The target is an ASCH domain-containing protein.

Target sequence: MKTLKFKPYFFEPLRSRKKMSTIRKSDKGLKKGDLVECWFEGTGFCLLRVVRRVEQVKFKDLKHNHAWFEGYRHVDLLKHELKSIYPDICGDTVLFQIIFERPTLPLQPFKIK

Starting minibinder sequence: GLSLEELARRMRESQEAVEEELARIFEHFMRFQRQLQEEMRRRGNLSPREQRRLMRRFQRRQRLLQREARRLMRVHEEFMRLVRERMQQ

In silico complex, binder last:
């Protein structure tokens, strides 16, 4: 089972699906259809998610839609958080947005759920 | 047997219910951790023996909450396994 680690304060945003992605400096070996355990550091709790897609994007090219998947109203808030997490980040830094959803059966098309 | 549409609906409902219950258990776990931190601060300079005693009390209750959460996740994982097996038929 592949895993992603999160700080505990991300539990409720992830559970409520306000946060539907994570942005990392690598794709973490994840691809569409992978089942992932989202672990909350120091708690022993997890949520199950399925990778919907992995998108590569440069820091300077982050837009409103990337921020929306992360649960932010404005891209400036997302960029501020990313600079805090990755102090060496610059405009040309390549990032990977891992977009995920709750595990479901493939009975409906992959379009908006 | 159940139809694939009905299985998908039941899976979504089960996932939502499990995650809601996990949220309640998680809230207790985090509240308990905050209570531990406050108790250690309020008591000030606890001896190493006193710290270990306090930590054991809180850890015991936290382990019970973690065990309940794992039980819920196992039930959900078993349901997903049965659904996947049905889809292979």

All structures and outcomes here are computed predictions, not laboratory measurements.

## Design 1: position 26

The phenylalanine 26 to lysine variant is dropped, as it is predicted to bind worse than its parent, the starting design. Phe26, on the binder's first helix, sits against target Pro8, Phe11, Thr43 and Phe45. The variant cannot be placed reliably, but a charged amine is probably a poor substitute for a ring on this largely nonpolar patch.

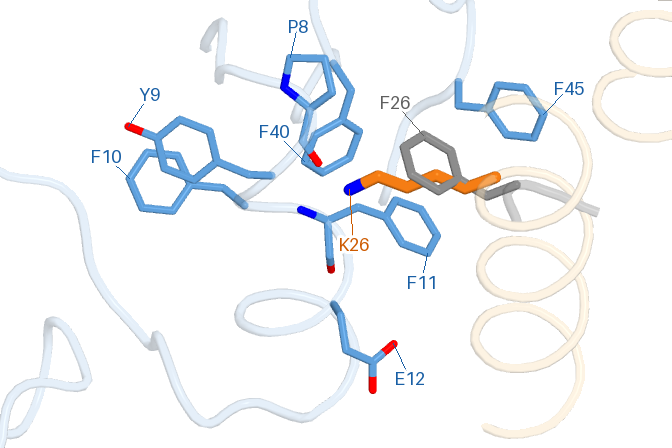
Phenylalanine 26 (gray) to lysine (orange), laid onto the parent's pose, with target residues including Pro8, Phe11 and Phe45 in blue. Throughout, dashed lines are the polar contacts of just the one model drawn; the text counts only contacts that most of the models share.

## Design 2: position 19

The change is glutamate 19 to alanine, and the computed verdict is destabilizing for binding. In the parent, this first-helix glutamate forms salt bridges with target Arg49 and Arg102 and lies against Arg15 and Leu47. No dependable pose emerges for the variant. Alanine lacks both the charge and the reach to engage these arginines, which likely explains the loss.

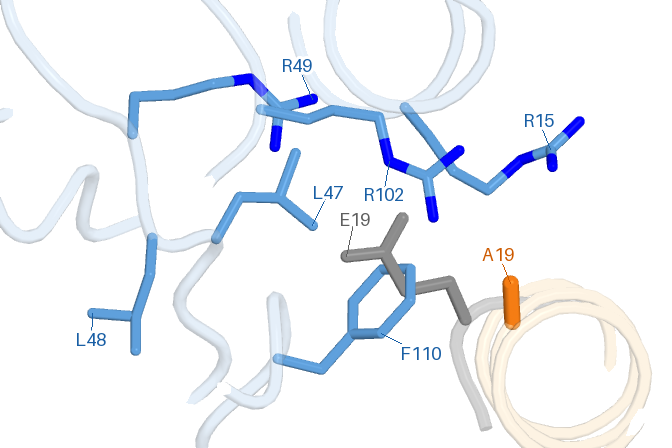
Glutamate 19 to alanine, with target Arg15, Leu47, Arg49 and Arg102.

## Design 3: position 23

The bottom line on alanine 23 to arginine is poorer predicted binding. Ala23, on the binder's first helix, only grazes target Phe11, Glu12 and Arg15. The variant's placement is uncertain, but a long, positive side chain may crowd this spot or be repelled by Arg15.

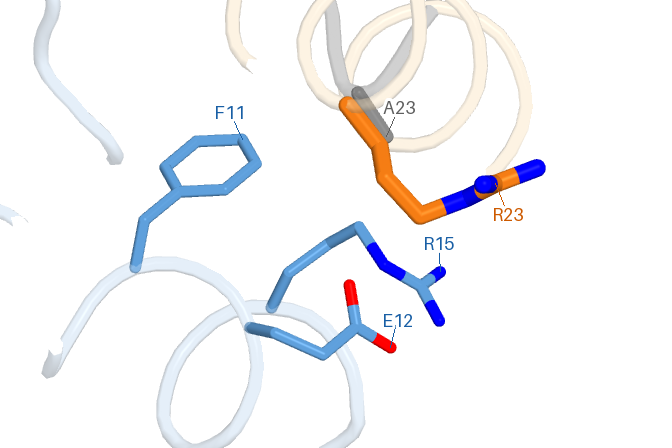
Alanine 23 to arginine, with target Phe11, Glu12 and Arg15.

## Design 4: position 66

Modeling suggests that, on changing glutamine 66 to methionine, the binder probably loses affinity. Gln66, on its second helix, lightly touches the target loop at Thr43 and Gly44. Methionine gives up an amide that could hydrogen bond to that loop, though without a trustworthy pose this explanation is tentative.

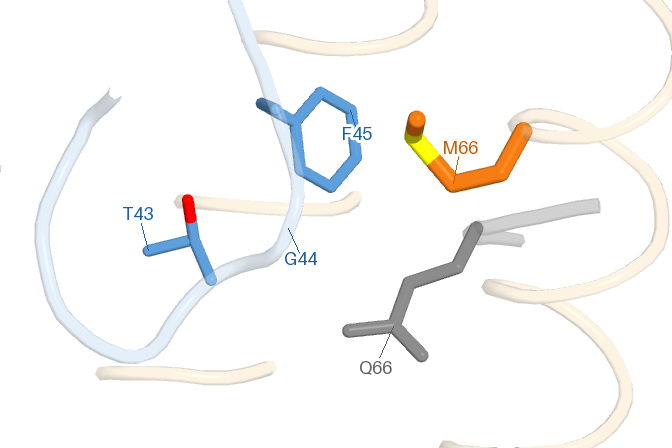
Glutamine 66 to methionine, laid onto the parent's pose, with target Thr43, Gly44 and Phe45.

## Design 5: position 7

The leucine 7 to valine variant brings no predicted gain or loss. Leu7, early in the binder's first helix, has no consistent partner, whereas valine meets target Leu105. Elsewhere, binder Glu77 picks up target Leu48 and binder Met30 loses target Pro8. These shifts may offset one another, and the parent stays.

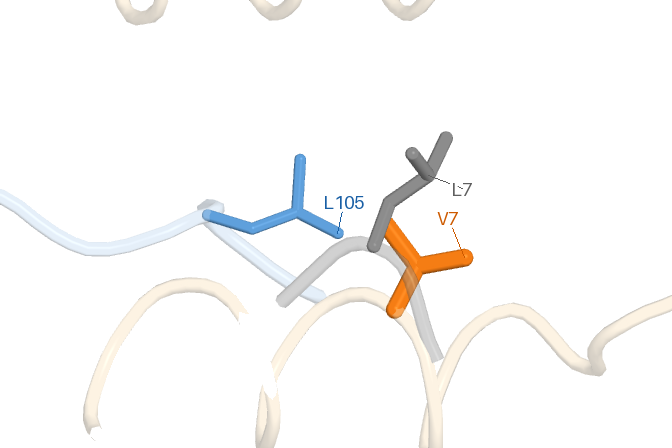
Leucine 7 to valine, with target Leu105.

## Design 6: position 26

For phenylalanine 26 to tyrosine, the predicted effect on binding is destabilizing. Tyrosine keeps the ring that the parent sets against target Pro8, Phe11, Thr43 and Phe45, adding only a hydroxyl, yet the variant finds no convincing pose. An aromatic ring alone seems insufficient: the patch may accommodate the extra polarity or length poorly.

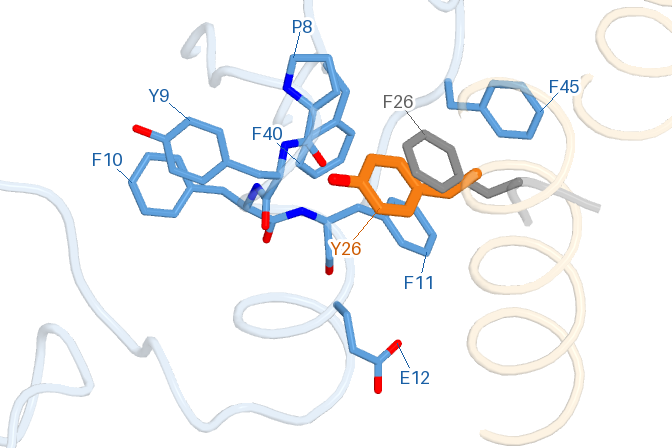
Phenylalanine 26 to tyrosine, laid onto the parent's pose, with target Pro8, Phe11 and Phe45.

## Design 7: position 77

Changing glutamate 77 to methionine comes down to improved predicted binding. The glutamate, on the binder's second helix, makes no lasting contact, while methionine rests against target Met1 and Leu48. A flexible, nonpolar side chain plausibly suits these hydrophobic neighbors better than a carboxylate does. This design becomes the parent.

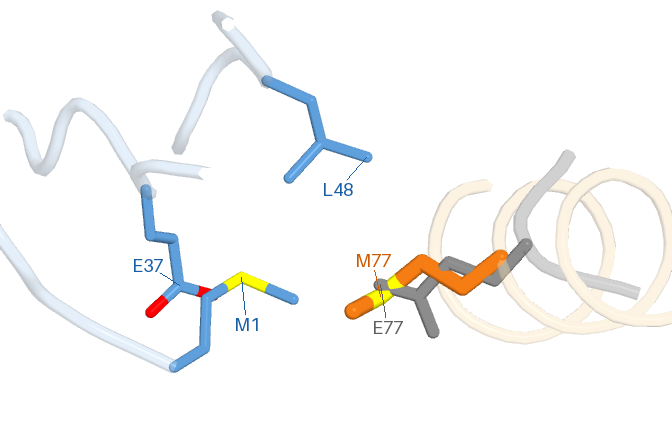
Glutamate 77 to methionine, with target Met1, Glu37 and Leu48.

## Design 8: position 25

With isoleucine 25 changed to leucine, modeling suggests that the binder gains affinity. Both side chains reach from the first helix to target Phe45, so the contacts alone do not explain the gain. Leucine may fit the ring better, and it generally favors a helix more than the beta-branched isoleucine does. Leu25 is carried forward with Met77.

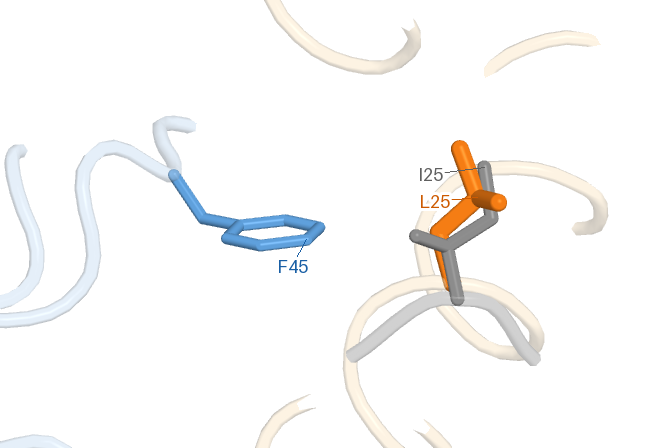
Isoleucine 25 to leucine, with target Phe45.

## Design 9: position 26

The phenylalanine 26 to arginine variant is discarded, with far worse binding predicted. It gives up the ring that covers target Pro8, Phe11, Thr43 and Phe45, and no reliable arrangement is found for the complex. As with lysine, the likely problem is a charge on a surface that favors nonpolar packing.

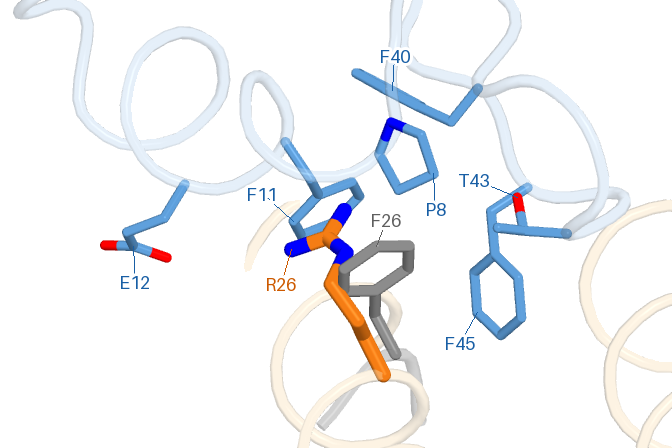
Phenylalanine 26 to arginine, laid onto the parent's pose, with target Pro8, Phe11, Thr43 and Phe45.

## Design 10: position 29

The change is phenylalanine 29 to arginine, and the computed verdict is strongly destabilizing for binding. Binder Phe29, a helical turn beyond Phe26, lies against target Thr43 and Phe45. Arginine keeps Thr43 and adds a hydrogen bond to the backbone of target Gly42, but loses Phe45. The new bond apparently cannot make up for the lost packing between rings.

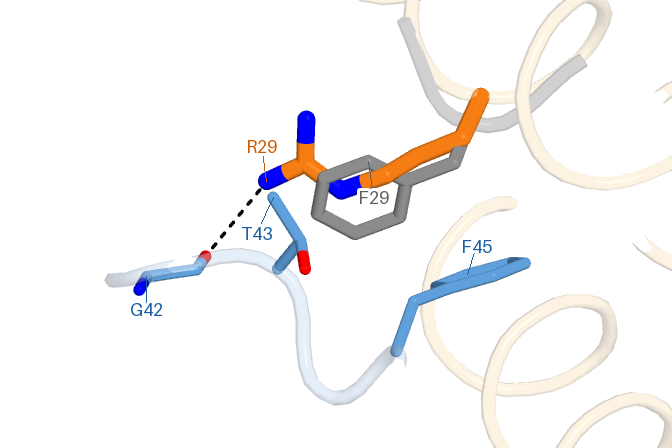
Phenylalanine 29 to arginine, with target Gly42, Thr43 and Phe45.

## Design 11: position 70

The bottom line on arginine 70 to lysine is that predicted binding is unaffected. Neither side chain holds a steady contact with the target from this second-helix position, and the positive charge is preserved, so there seems little to disturb. The parent keeps arginine.

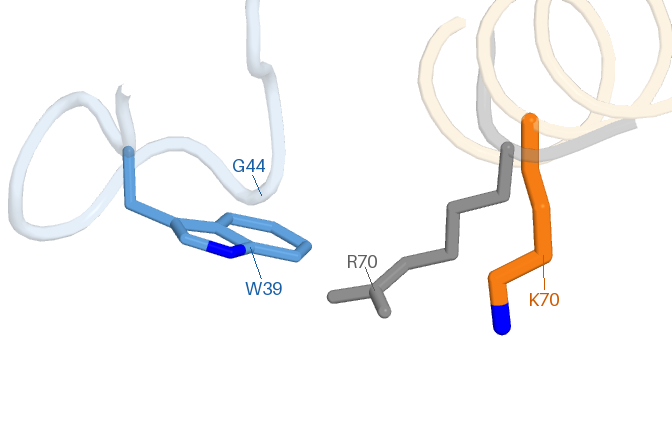
Arginine 70 to lysine, with target Trp39 and Gly44.

## Design 12: position 8

Modeling suggests that the binder retains its affinity on changing alanine 8 to serine. The first-helix alanine sits against target Leu105, which the more polar serine only brushes. The pose shifts, and binder Glu16 regains a salt bridge to target Arg102 that the starting design has. The two effects may balance, and the change is not kept.

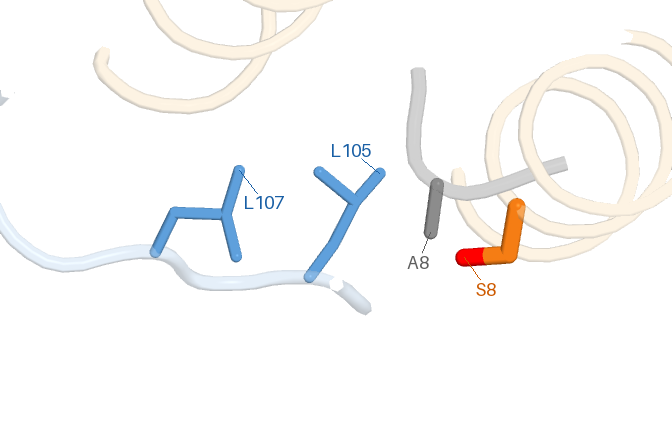
Alanine 8 to serine, with target Leu105 and Leu107.

## Design 13: position 19

The glutamate 19 to tyrosine variant is dropped, as it is expected to bind far worse. Tyrosine still touches target Leu47 and Arg102 and adds a hydrogen bond to the backbone of Leu48, while binder Gln15 gains one to the backbone of target Pro103. The salt bridges to target Arg49 and Arg102 are gone, however. Together with the alanine result, this points to negative charge as the feature that matters here.

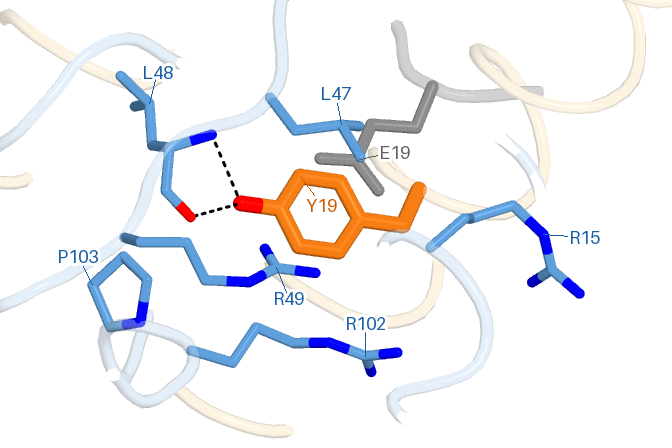
Glutamate 19 to tyrosine, with target Leu47, Leu48, Arg49 and Arg102.

## Design 14: position 26

Phenylalanine 26 to tyrosine, now made in the parent carrying Leu25 and Met77, is computed to be destabilizing for binding. This time there is a pose to read. The ring stays against target Phe11, Thr43 and Phe45, but packing against Pro8 gives way to a hydrogen bond with its backbone. That bond may not repay the cost of taking the hydroxyl out of water.

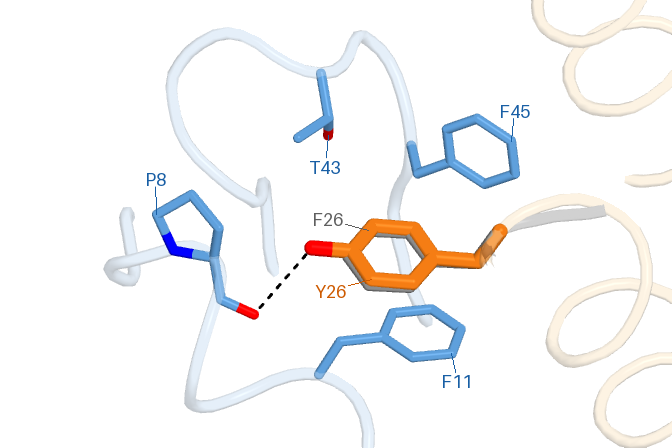
Phenylalanine 26 to tyrosine, with target Pro8, Phe11, Thr43 and Phe45.

## Design 15: position 17

The upshot of alanine 17 to glutamate is essentially unchanged predicted binding. Neither residue engages the target consistently from this first-helix position. Although it is close in sequence to binder Glu19, the added carboxylate finds no partner, and the parent keeps alanine.

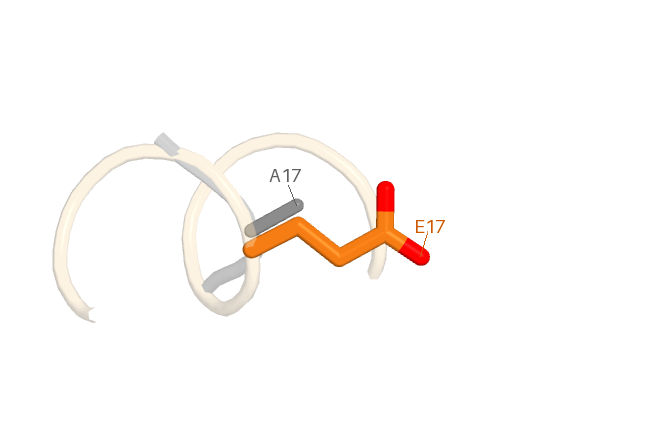
Alanine 17 to glutamate, with no target residue near enough to draw.

## Design 16: position 70

With arginine 70 changed to glutamine, the binder retains its modeled affinity. Glutamine just reaches target Gly44, where arginine has no stable contact, and binder Met77 loses touch with target Met1. The positive charge at position 70 appears dispensable, but removing it offers no advantage, so the parent stays.

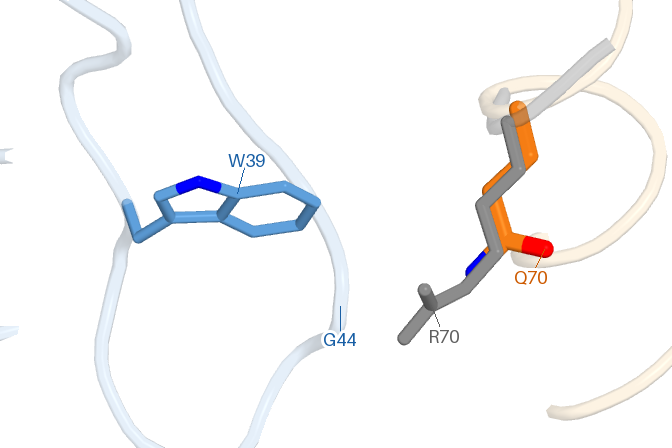
Arginine 70 to glutamine, with target Trp39 and Gly44.

## Design 17: position 11

The methionine 11 to phenylalanine variant is a keeper, predicted to bind better. On the binder's first helix, methionine lies along target Pro103, Thr104 and Leu105, whereas phenylalanine settles on Pro103 alone. Binder Gln15 gains a hydrogen bond to that proline's backbone, and binder Glu16 a salt bridge with target Arg102. Aromatic rings pack well against proline, and this one may seat the helix so that its polar neighbors can engage.

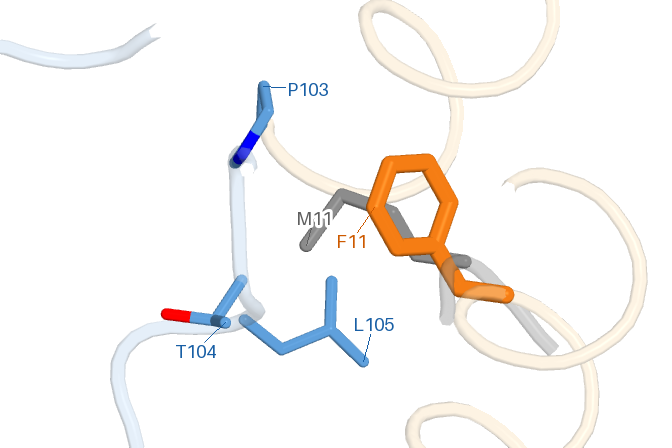
Methionine 11 to phenylalanine, with target Pro103, Thr104 and Leu105.

## Design 18: position 84

The change is arginine 84 to asparagine, and the computed verdict is stabilizing for binding. The arginine, late in the binder's second helix, has no regular partner. Asparagine nestles among target Leu105, Leu107 and Phe110 and hydrogen bonds to the Leu107 backbone. Binder Met77 and Glu78 also gain target Ile112, and binder Met80 gains Leu105. The shorter, neutral side chain may let the target's C-terminal loop lie closer along the helix. This design becomes the parent.

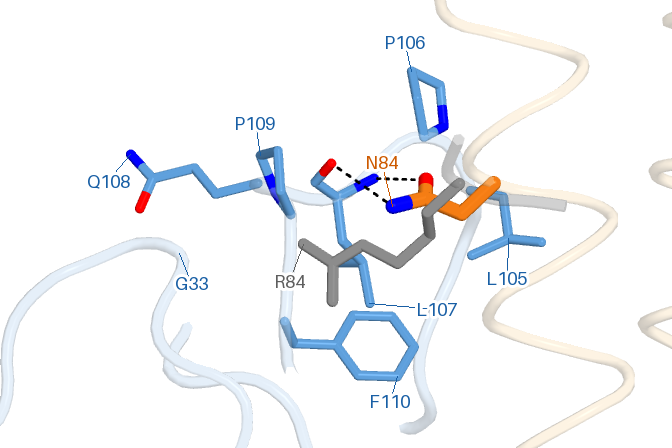
Arginine 84 to asparagine, with target Leu105, Leu107 and Phe110.

## Design 19: position 87

The bottom line on methionine 87 to isoleucine is about the same predicted binding. Both residues, near the end of the second helix, touch target Leu105 and Pro106. Binder Gln88 gains Pro106 while binder Met80 loses Leu105. Either hydrophobic side chain seems adequate, and methionine stays.

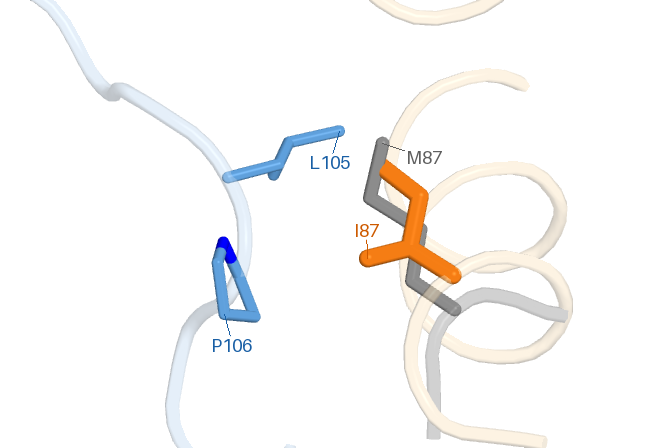
Methionine 87 to isoleucine, with target Leu105 and Pro106.

## The best design and what the target favors

Design 18 is the best overall, with a confidently modeled interface and far better predicted binding than the start. It combines glutamate 77 to methionine, isoleucine 25 to leucine, methionine 11 to phenylalanine and arginine 84 to asparagine.

Final sequence: GLSLEELARRFRESQEAVEEELARLFEHFMRFQRQLQEEMRRRGNLSPREQRRLMRRFQRRQRLLQREARRLMRVHMEFMRLVNERMQQ

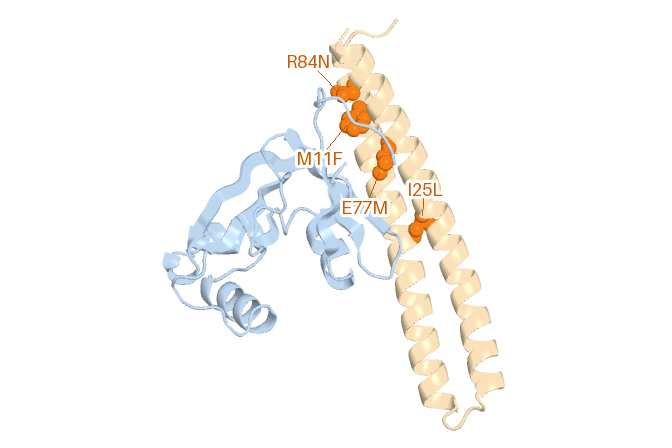
The final complex, with the target in pale blue, the binder in pale orange and the side chains that differ from the start as orange spheres.

On the binder's first helix, the predictions favor a nonpolar cluster of Leu25, Phe26 and Phe29 around target Phe45, with Phe26 also covering target Pro8 and Phe11. They favor a negative charge at position 19, where glutamate pairs with target Arg49 and Arg102. At binder position 11 they prefer phenylalanine against target Pro103, accompanied by polar contacts from binder Gln15 and Glu16.

On the second helix, they favor a hydrophobic methionine at 77 against target Met1, Leu48 and Ile112, and a short amide at 84 that bonds to the backbone of target Leu107. Binder Gln66 is probably worth keeping, and in the final model it hydrogen bonds to the backbone of target Thr43. Binder positions 7, 8, 17, 70 and 87 tolerate the changes tried without benefit.

The predictions argue against a positive charge at binder positions 26 and 29, even a hydroxyl at 26, arginine in place of the small alanine at 23, and loss of the carboxylate at 19. At 19, 26 and 29, a new hydrogen bond to the target backbone does not compensate for the salt bridges or nonpolar packing given up.